Sequence variants of a nanobody against the toxin RelE

The target was RelE, an addiction module toxin from Bacteroidales, in a sequence that may cover only one domain of the protein. The binder was a nanobody, a single antibody domain whose framework carries three variable loops, CDR1 to CDR3.

Target sequence: MTDTKGSIDYQKWVKYIDKNQGLFVWYEDTEDGKNILKNIKDVPEEFQKHALALLNKVRCFAKFNSKKNYYDISVGCSEESQRVTITFERRPQIEEIRLFLNMAKYLDAMLLYRGEKKIDEKIIEELEYNSKK

Starting nanobody: EVQLVESGGGLVQPGGSLRLSCAASGFTISDAAMSWVRQAPGKGLEWIGRIWSSGSTYYNPSLESLVTISRDNSKNTLYLQMNSLRAEDTATYYCARGIGPFNPNYYYAAYWGQGTTVTVSS

This is the structural model for those sequences.
């Protein structure tokens, strides 16, 4: 899982996602998110507040897998956490790592692999070089 | 319309076994990533495990030796086999359809069953 470091400006992250709706879809804008909003009674009562909290520009998805009918990537952030969390269902592609490095640069933050290893342009260039071999 | 209906809960003695069922309608269960989640009284959600459309599974490491997730595509039904049950396994058990990556800190499922209650007591 890849995180940004430090205090993240949540509103700046929301603006980034909103400007990139060709790449990201808000959970509330997915078919499933719309269904939760229409049919909140079908969510177990104890979980309704939690589900609604996720449907308010807190969670978004990318890289829809049409064969499996789900998204390969989710991205989350909230005012409380002040961290951007990125989750992959499979090994990230190099272009996806570059996308999230660019997001981190926009947010004045660091992209970290598993909270430890800083990912930067040198690492991406090394990965691109090795993938051509 | 997507519906999930759990069954098979009940009272079981410590050390016993139980198989829970989740009947799905409105979609083909093998086309989705399905999860089992539980909630013990007075506690938050605890994920149990997930089965992807490929049939691959992943379990909560603390439960991995006690549970097995499977499905019967001809019956469009998901199963949770639980063995060596303990009092702390008393909970309401839910199945859910996921739409994105597994994340143990966030559960984002649009479709949930009503839950089935398992009570482990002597």
């Amino acid at each position: 899982m890849t995180d940004t470091k430090g205090s993240i400006d949540y509103q700046k992250w929301v603006k980034y996602i909103d400007k990139n709706q060709g790449l990201f879809v808000w959970y509330e804008d997915t078919e499933d998110g719309k269904n939760i909003l229409k049919n909140i009674k079908d969510v177990p009562e104890e979980f309704q507040k939690h589900a609604l909290a996720l449907l308010n520009k807190v969670r978004c998805f990318a890289k829809f897998n049409s064969k499996k009918n789900y998204y390969d990537i989710s991205v989350g952030c909230s005012e409380e956490s002040q961290r951007v969390t990125i989750t992959f269902e499979r090994r990230p592609q190099i272009e996806e790592i570059r996308l999230f490095l660019n997001m981190a640069k926009y947010l004045d933050a660091m992209l970290l692999y598993r909270g430890e290893k800083k990912i930067d342009e040198k690492i991406i260039e090394e990965l691109e070089y090795n993938s051509k071999k | 319309e997507v519906q999930l209906v759990e069954s098979g809960g009940g009272l079981v003695q410590p050390g016993g076994s139980l198989r829970l069922s989740c009947a799905a309608s409105g979609f083909t269960i093998s086309d989705a990533a399905m999860s089992w989640v539980r909630q013990a009284p007075g506690k938050g959600l605890e994920w149990i495990g997930r089965i992807w459309s490929s049939g691959s599974t992943y379990y909560n490491p603390s439960l991995e030796s006690l549970v097995t997730i499977s499905r019967d595509n001809s019956k469009n039904t998901l199963y949770l086999q639980m063995n060596s049950l303990r009092a702390e396994d008393t909970a309401t058990y839910y199945c859910a359809r996921g739409i994105g990556p597994f994340n143990p800190n966030y559960y984002y499922a649009a479709y949930w069953g009503q839950g089935t209650t398992v009570t482990v007591s002597s």

Residues are numbered sequentially along each chain, not by an antibody convention. The site on the target combined helices bearing Y27, E31, D32 and F47, strands bearing F61, D72 to S74 and T87, and loops that included K67 to Y71 and E89.

All structures and outcomes here were computed, and none was measured in an experiment. Each trial introduced one or two mutations into the working design, the best variant so far, and was judged against it. The starting nanobody could not be placed reliably on the target, so its contacts were unknown.

Trial 1 was N103W+A110I, which enlarged two CDR3 side chains and made both more hydrophobic. Predicted binding under this pair was impaired. The variant had no dependable pose either, leaving no contacts to explain the loss, and the starting sequence remained the working design.

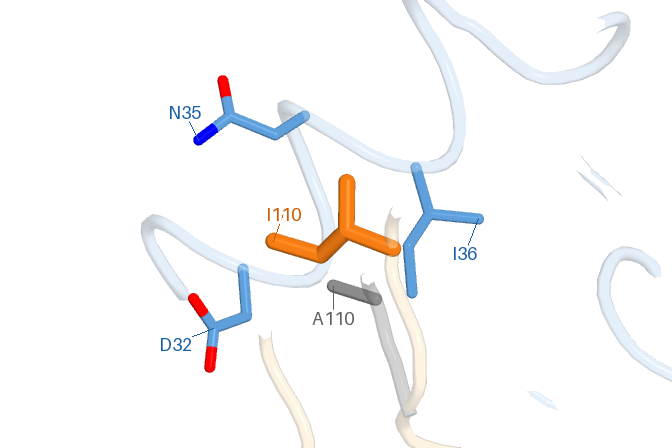
Binder mutation A110I with target D32, N35 and I36, the old side chain in gray, the new one in orange and the target residues in blue. Here and below, any dashes link polar atoms that lie close in one sampled model; some don't hold up in repeat predictions, and the text doesn't count them.

Trial 2, P101G+Y108D, exchanged a rigid proline in CDR3 for glycine and an aromatic ring for a carboxylate. Next to the working design, the variant was predicted to bind worse. A more flexible loop may have been harder to order, but the pose was unresolved and the two effects could not be separated.

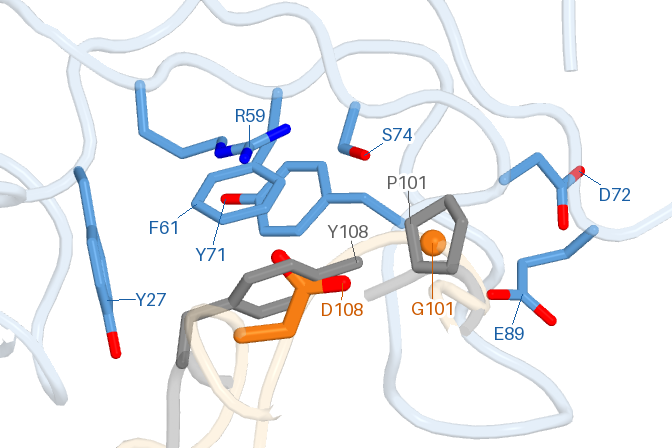
Binder mutations P101G+Y108D with target Y27, R59, F61, Y71, D72, S74 and E89.

Trial 3 replaced the same proline alone, with a long, positively charged side chain. For this binder, P101K hindered modelled binding. Although no reliable contacts emerged, the result suggested that either the shape of proline or its restraint on the backbone was useful.

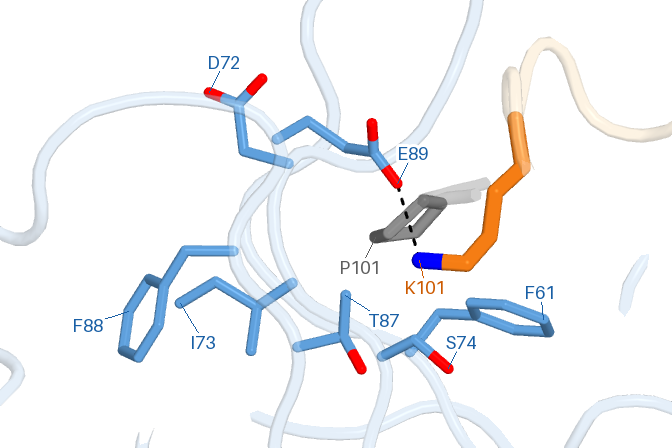
Binder mutation P101K with target F61, D72, I73, S74, T87, F88 and E89.

Trial 4, R97E, turned a positive charge at the base of CDR3 into a negative one. Computed binding under this mutation was impaired. A preference for positive charge was a plausible reading, though the uncertain pose identified no partner for it.

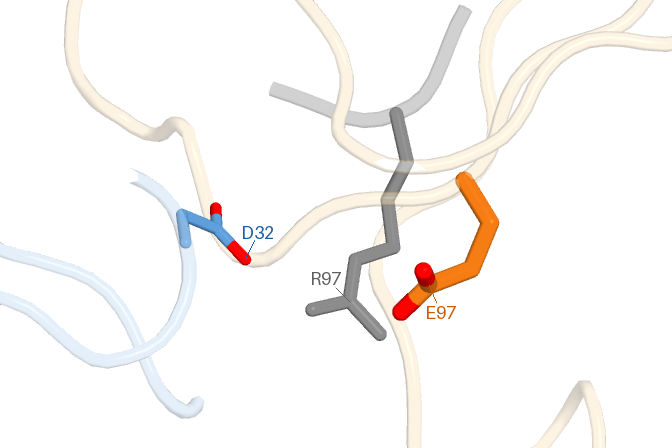
Binder mutation R97E with target D32.

Trial 5, R97A+Y106R, removed that arginine and put another in place of a tyrosine farther along CDR3. The variant was expected to bind worse than the working design. Keeping the net charge of the loop was apparently not enough, and the placement was too doubtful to say more.

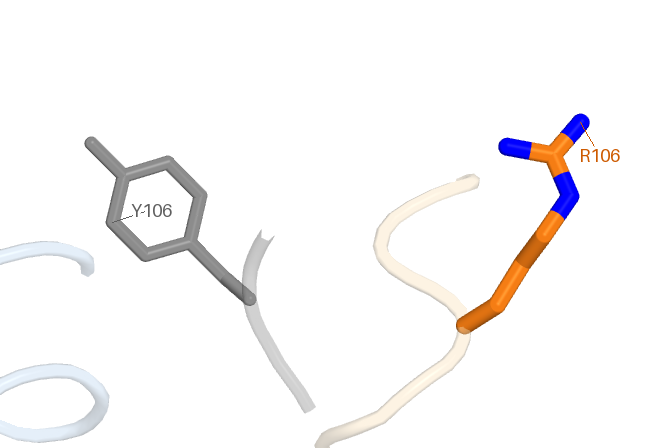
Binder mutation Y106R, with the old binder laid onto the new pose and no target residue near enough to draw.

Trial 6, R97K+Y108F, made two conservative exchanges in CDR3. The pair was about neutral for predicted binding, and the pose stayed unsettled. Retaining a positive charge and an aromatic ring may have preserved what these positions supplied. The working design was left as it was.

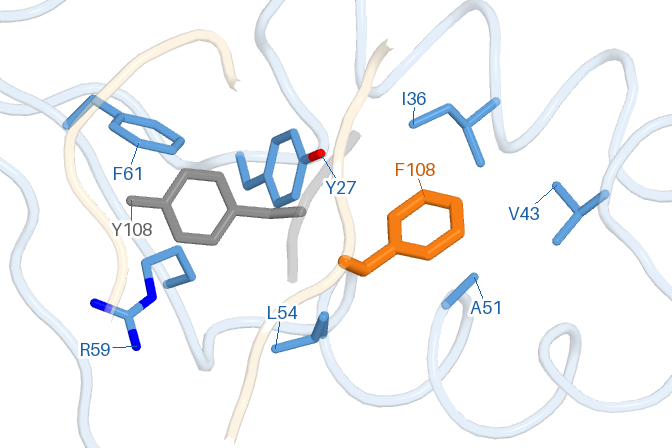
Binder mutation Y108F with target Y27, I36, V43, A51, L54, R59 and F61.

Trial 7, G100H, placed an imidazole ring at a CDR3 position that had no side chain. Modelled binding under this mutation was impaired. There was no trustworthy pose to inspect, but glycine fits tight spaces and unusual backbone angles, and either property could have mattered.

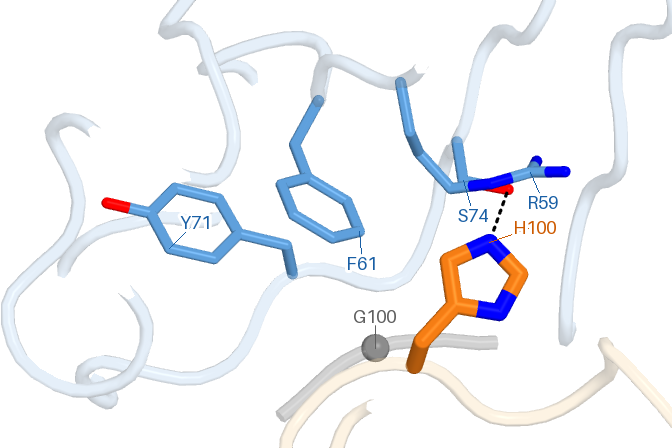
Binder mutation G100H with target R59, F61, Y71 and S74.

Trial 8, R97K+G100S, combined the lysine of trial 6 with a much smaller replacement for the glycine. Next to the working design, this variant bound worse in the prediction, again without a definite pose. Since R97K had been tolerated in another pairing, suspicion fell on the serine, although it was not tested alone.

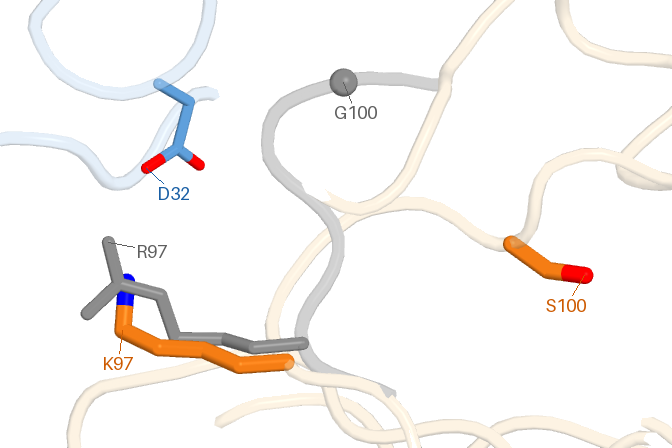
Binder mutations R97K+G100S with target D32, the old binder laid onto the new pose.

Trial 9, S53Y+Y107I, added an aromatic ring to CDR2 and took one from CDR3. Together the mutations hindered predicted binding. No contacts could be assigned to show which was responsible.

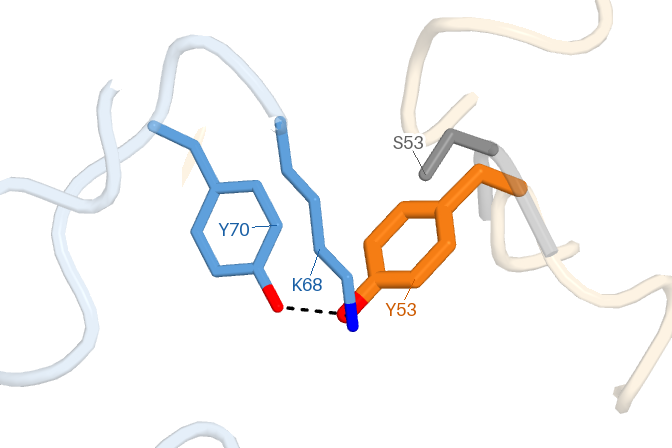
Binder mutation S53Y with target K68 and Y70.

Trial 10, S53D+A110K, replaced two small residues with charged ones, an acid in CDR2 and a base in CDR3. Computed binding was impaired, and the pose remained uncertain. Both positions had now been given bulky and charged replacements without benefit, but always alongside a second mutation.

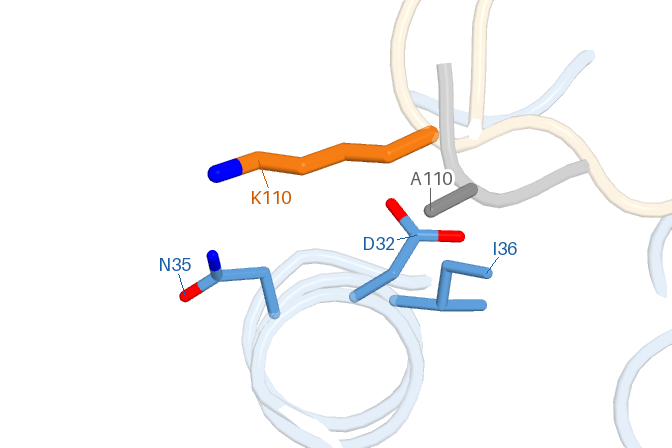
Binder mutation A110K with target D32, N35 and I36.

Trial 11, R50H+P101I, exchanged a CDR2 arginine for a shorter, mostly neutral histidine and the CDR3 proline for a branched hydrophobic residue. The variant was predicted to bind worse than the working design. This agreed with the earlier replacements of P101, though no dependable contacts explained it and R50H may have contributed.

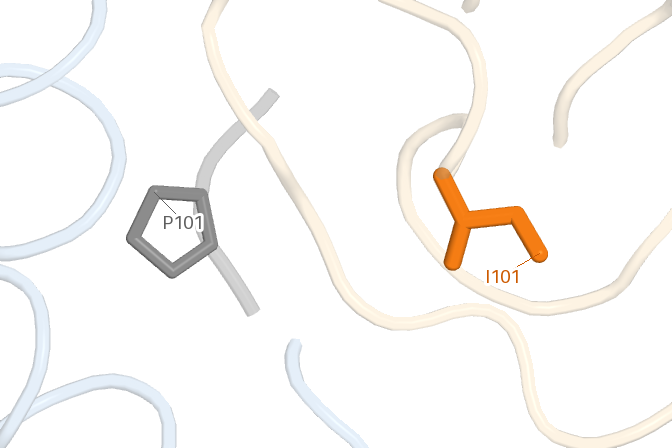
Binder mutation P101I, with the old binder laid onto the new pose and no target residue near enough to draw.

Trial 12, W52Y+Y58K, changed two CDR2 aromatics of unknown contacts, one to a smaller ring and the other to a flexible amine. For this binder, the pair greatly helped predicted binding, and the variant became the working design.

The nanobody now had a well-defined pose. Its Y52 lay against target K68, Y70 and E89 and formed a hydrogen bond with E89. Its K58 made a salt bridge with the same glutamate and a hydrogen bond to that residue's backbone. A hydroxyl and an ammonium group are both good partners for a carboxylate, and their convergence on E89 probably anchored CDR2. The credit belonged to the pair, since neither mutation was tried separately.

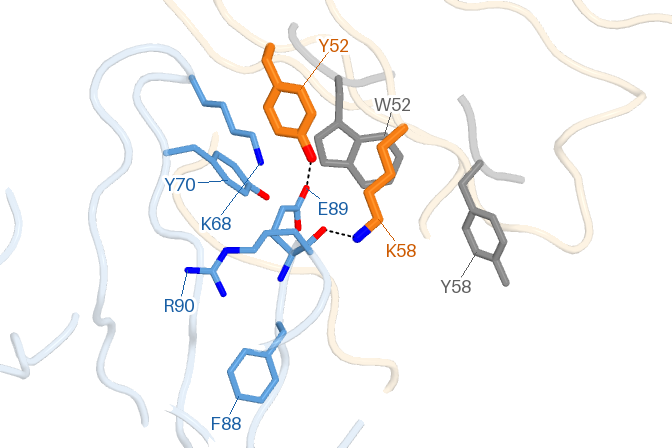
Binder mutations W52Y+Y58K with target K68, Y70, F88, E89 and R90.

Trial 13, G100L, altered the CDR3 glycine, whose backbone in this pose was hydrogen-bonded to target Y70. Predicted binding under G100L was severely impaired, and the nanobody could no longer be placed reliably. Histidine, serine (in a pair) and leucine had now all fared worse than glycine. The likely reason was that the close approach of this backbone to the target required a space or a conformation incompatible with a side chain.

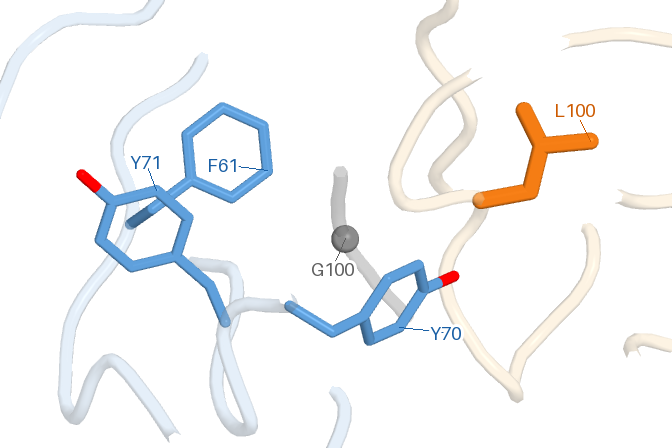
Binder mutation G100L with target F61, Y70 and Y71, the variant laid onto the earlier design's pose.

Trial 14, Y108A, cut back a CDR3 tyrosine that had rested against target L54, R59 and F61. Next to the working design, the variant was predicted to bind better, and the mutation was carried forward.

The alanine only grazed target L54. Elsewhere, binder framework residue Y94 gained contact with target P44, while binder P101 lost contact with target F88. Removing the ring may have let the nanobody settle differently against the site, so that a side chain with apparently useful contacts had been a net cost. Phenylalanine, which kept the ring, had belonged to a neutral pair. Aspartate had belonged to an unfavorable one, but it brought a charge and was accompanied by P101G.

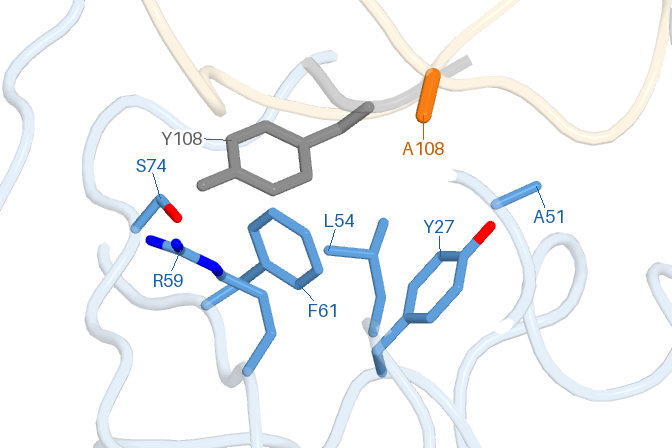
Binder mutation Y108A with target Y27, A51, L54, R59, F61 and S74.

Trial 15, K58N, shortened and neutralized the CDR2 lysine that lay along target E89 and bonded to its backbone. The mutation hindered modelled binding and was not retained. N58 still formed a hydrogen bond with E89, but an amide lacks the reach and charge of lysine, which probably made it a poorer partner for the glutamate.

The contacts of CDR3 changed as well. Binder I99 lost its backbone pairing with target Y71, while gaining hydrogen bonds to target Y27 and D32 and contact with Y70. Binder P101 parted from target D72 and I73. Some of the cost may therefore have arisen far from the mutation.

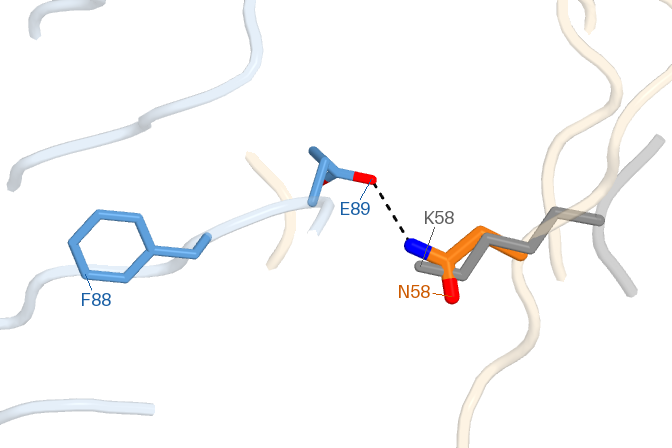
Binder mutation K58N with target F88 and E89.

Trial 16 was Y52N+P101R. In CDR2, Y52 had touched target K68 and Y70 and bonded to E89. In CDR3, P101 had sat against target D72, I73, S74 and T87, with a backbone hydrogen bond to S74. Computed binding under the pair was greatly impaired, and no reliable pose remained. Asparagine presumably could not replace the broad face of tyrosine, while arginine put a long, charged chain where a compact ring had fitted. Either change could have dominated, and both were discarded.

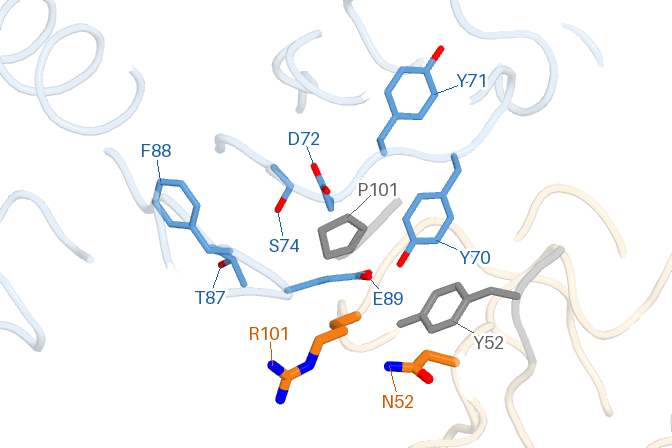
Binder mutations Y52N+P101R with target Y70, Y71, D72, S74, T87, F88 and E89.

Trial 17 was S54D+N103S. In CDR2, S54 had shared a backbone-to-backbone hydrogen bond with target K67, whereas N103 in CDR3 had no consistent partner. The variant was expected to bind better than the working design, and took its place.

Binder D54 kept the backbone bond and also lay against target K67, and binder S103 made glancing contact with target T87. Binder S53 gained contact with target N69, while binder I99 lost contact with target Y27. An acid beside the target's K67 and K68 may have been electrostatically favorable, although no salt bridge was seen and a contribution from N103S could not be excluded.

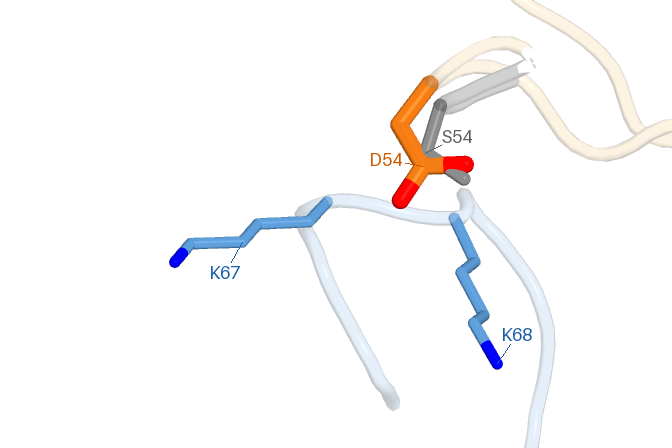
Binder mutation S54D with target K67 and K68.

Trial 18, R97Y+S103T, changed two CDR3 residues: the arginine had formed a salt bridge with target E31, and the serine had brushed target T87. For this binder, the pair hindered predicted binding. Y97 scarcely reached target D32, and T103 leaned on target M1. Binder I99 and the backbone of A108 gained contacts with target Y27, but binder Q39 lost its hydrogen bond to target E46, and binder S53 parted from target N69. Loss of the salt bridge was the likeliest cause, in keeping with the result for R97E, though the threonine's share was unknown.

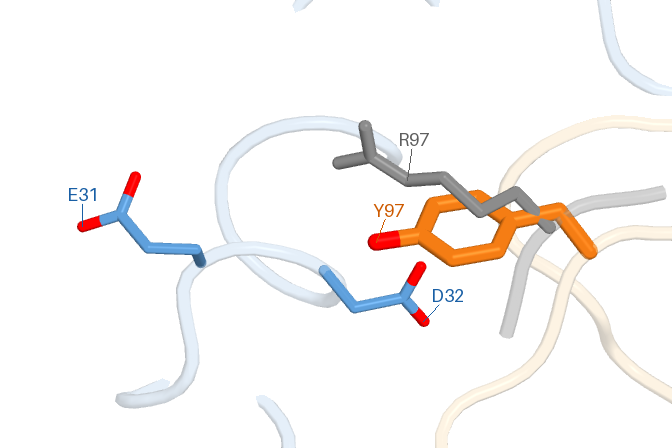
Binder mutation R97Y with target E31 and D32.

The best design of the series was that of trial 17, carrying W52Y+S54D+Y58K+N103S+Y108A. It was predicted to bind far better than the starting nanobody, through a confidently modelled interface.

Final nanobody: EVQLVESGGGLVQPGGSLRLSCAASGFTISDAAMSWVRQAPGKGLEWIGRIYSDGSTKYNPSLESLVTISRDNSKNTLYLQMNSLRAEDTATYYCARGIGPFSPNYYAAAYWGQGTTVTVSS

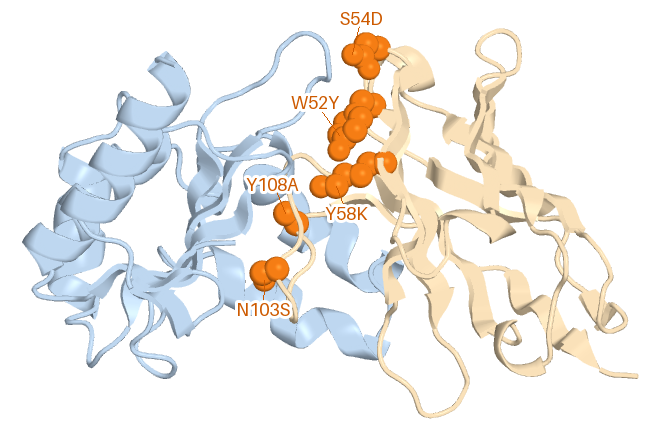
The whole final complex, with the target in pale blue, the binder in pale orange and the side chains that differ from the start as orange spheres.

Against this target, the predictions favored a CDR2 matched to target E89 and the loop from K67 to Y70. Binder Y52 supplied an aromatic face and a hydrogen bond, while the long, basic side chains of R50 and K58 formed salt bridges with E89. Binder S53 and D54 paired their backbones with target K68 and K67, the aspartate having been favored together with serine at 103.

In CDR3, the predictions favored a positive charge at 97 facing target E31, glycine at 100 beside target Y70, proline at 101 against the target's strands, and a small side chain at 108. Binder I99, which was never varied, added nonpolar contact and a backbone bond to target Y71. Other unvaried binder residues extended the interface, with L45 and Y107 on target F47, Y106 on target H50, and Y94 and W112 on target P44.

The predictions disfavored adding a side chain at binder position 100, replacing P101, reversing the charge at 97 and exchanging K58 for a short amide. Removal of the ring at 52 and larger residues at 53 or 110 also fared poorly, on the weaker evidence of paired mutations. Added bulk was a poor guide to modelled binding, which favored well-placed charges and a CDR3 compact enough to approach the target closely.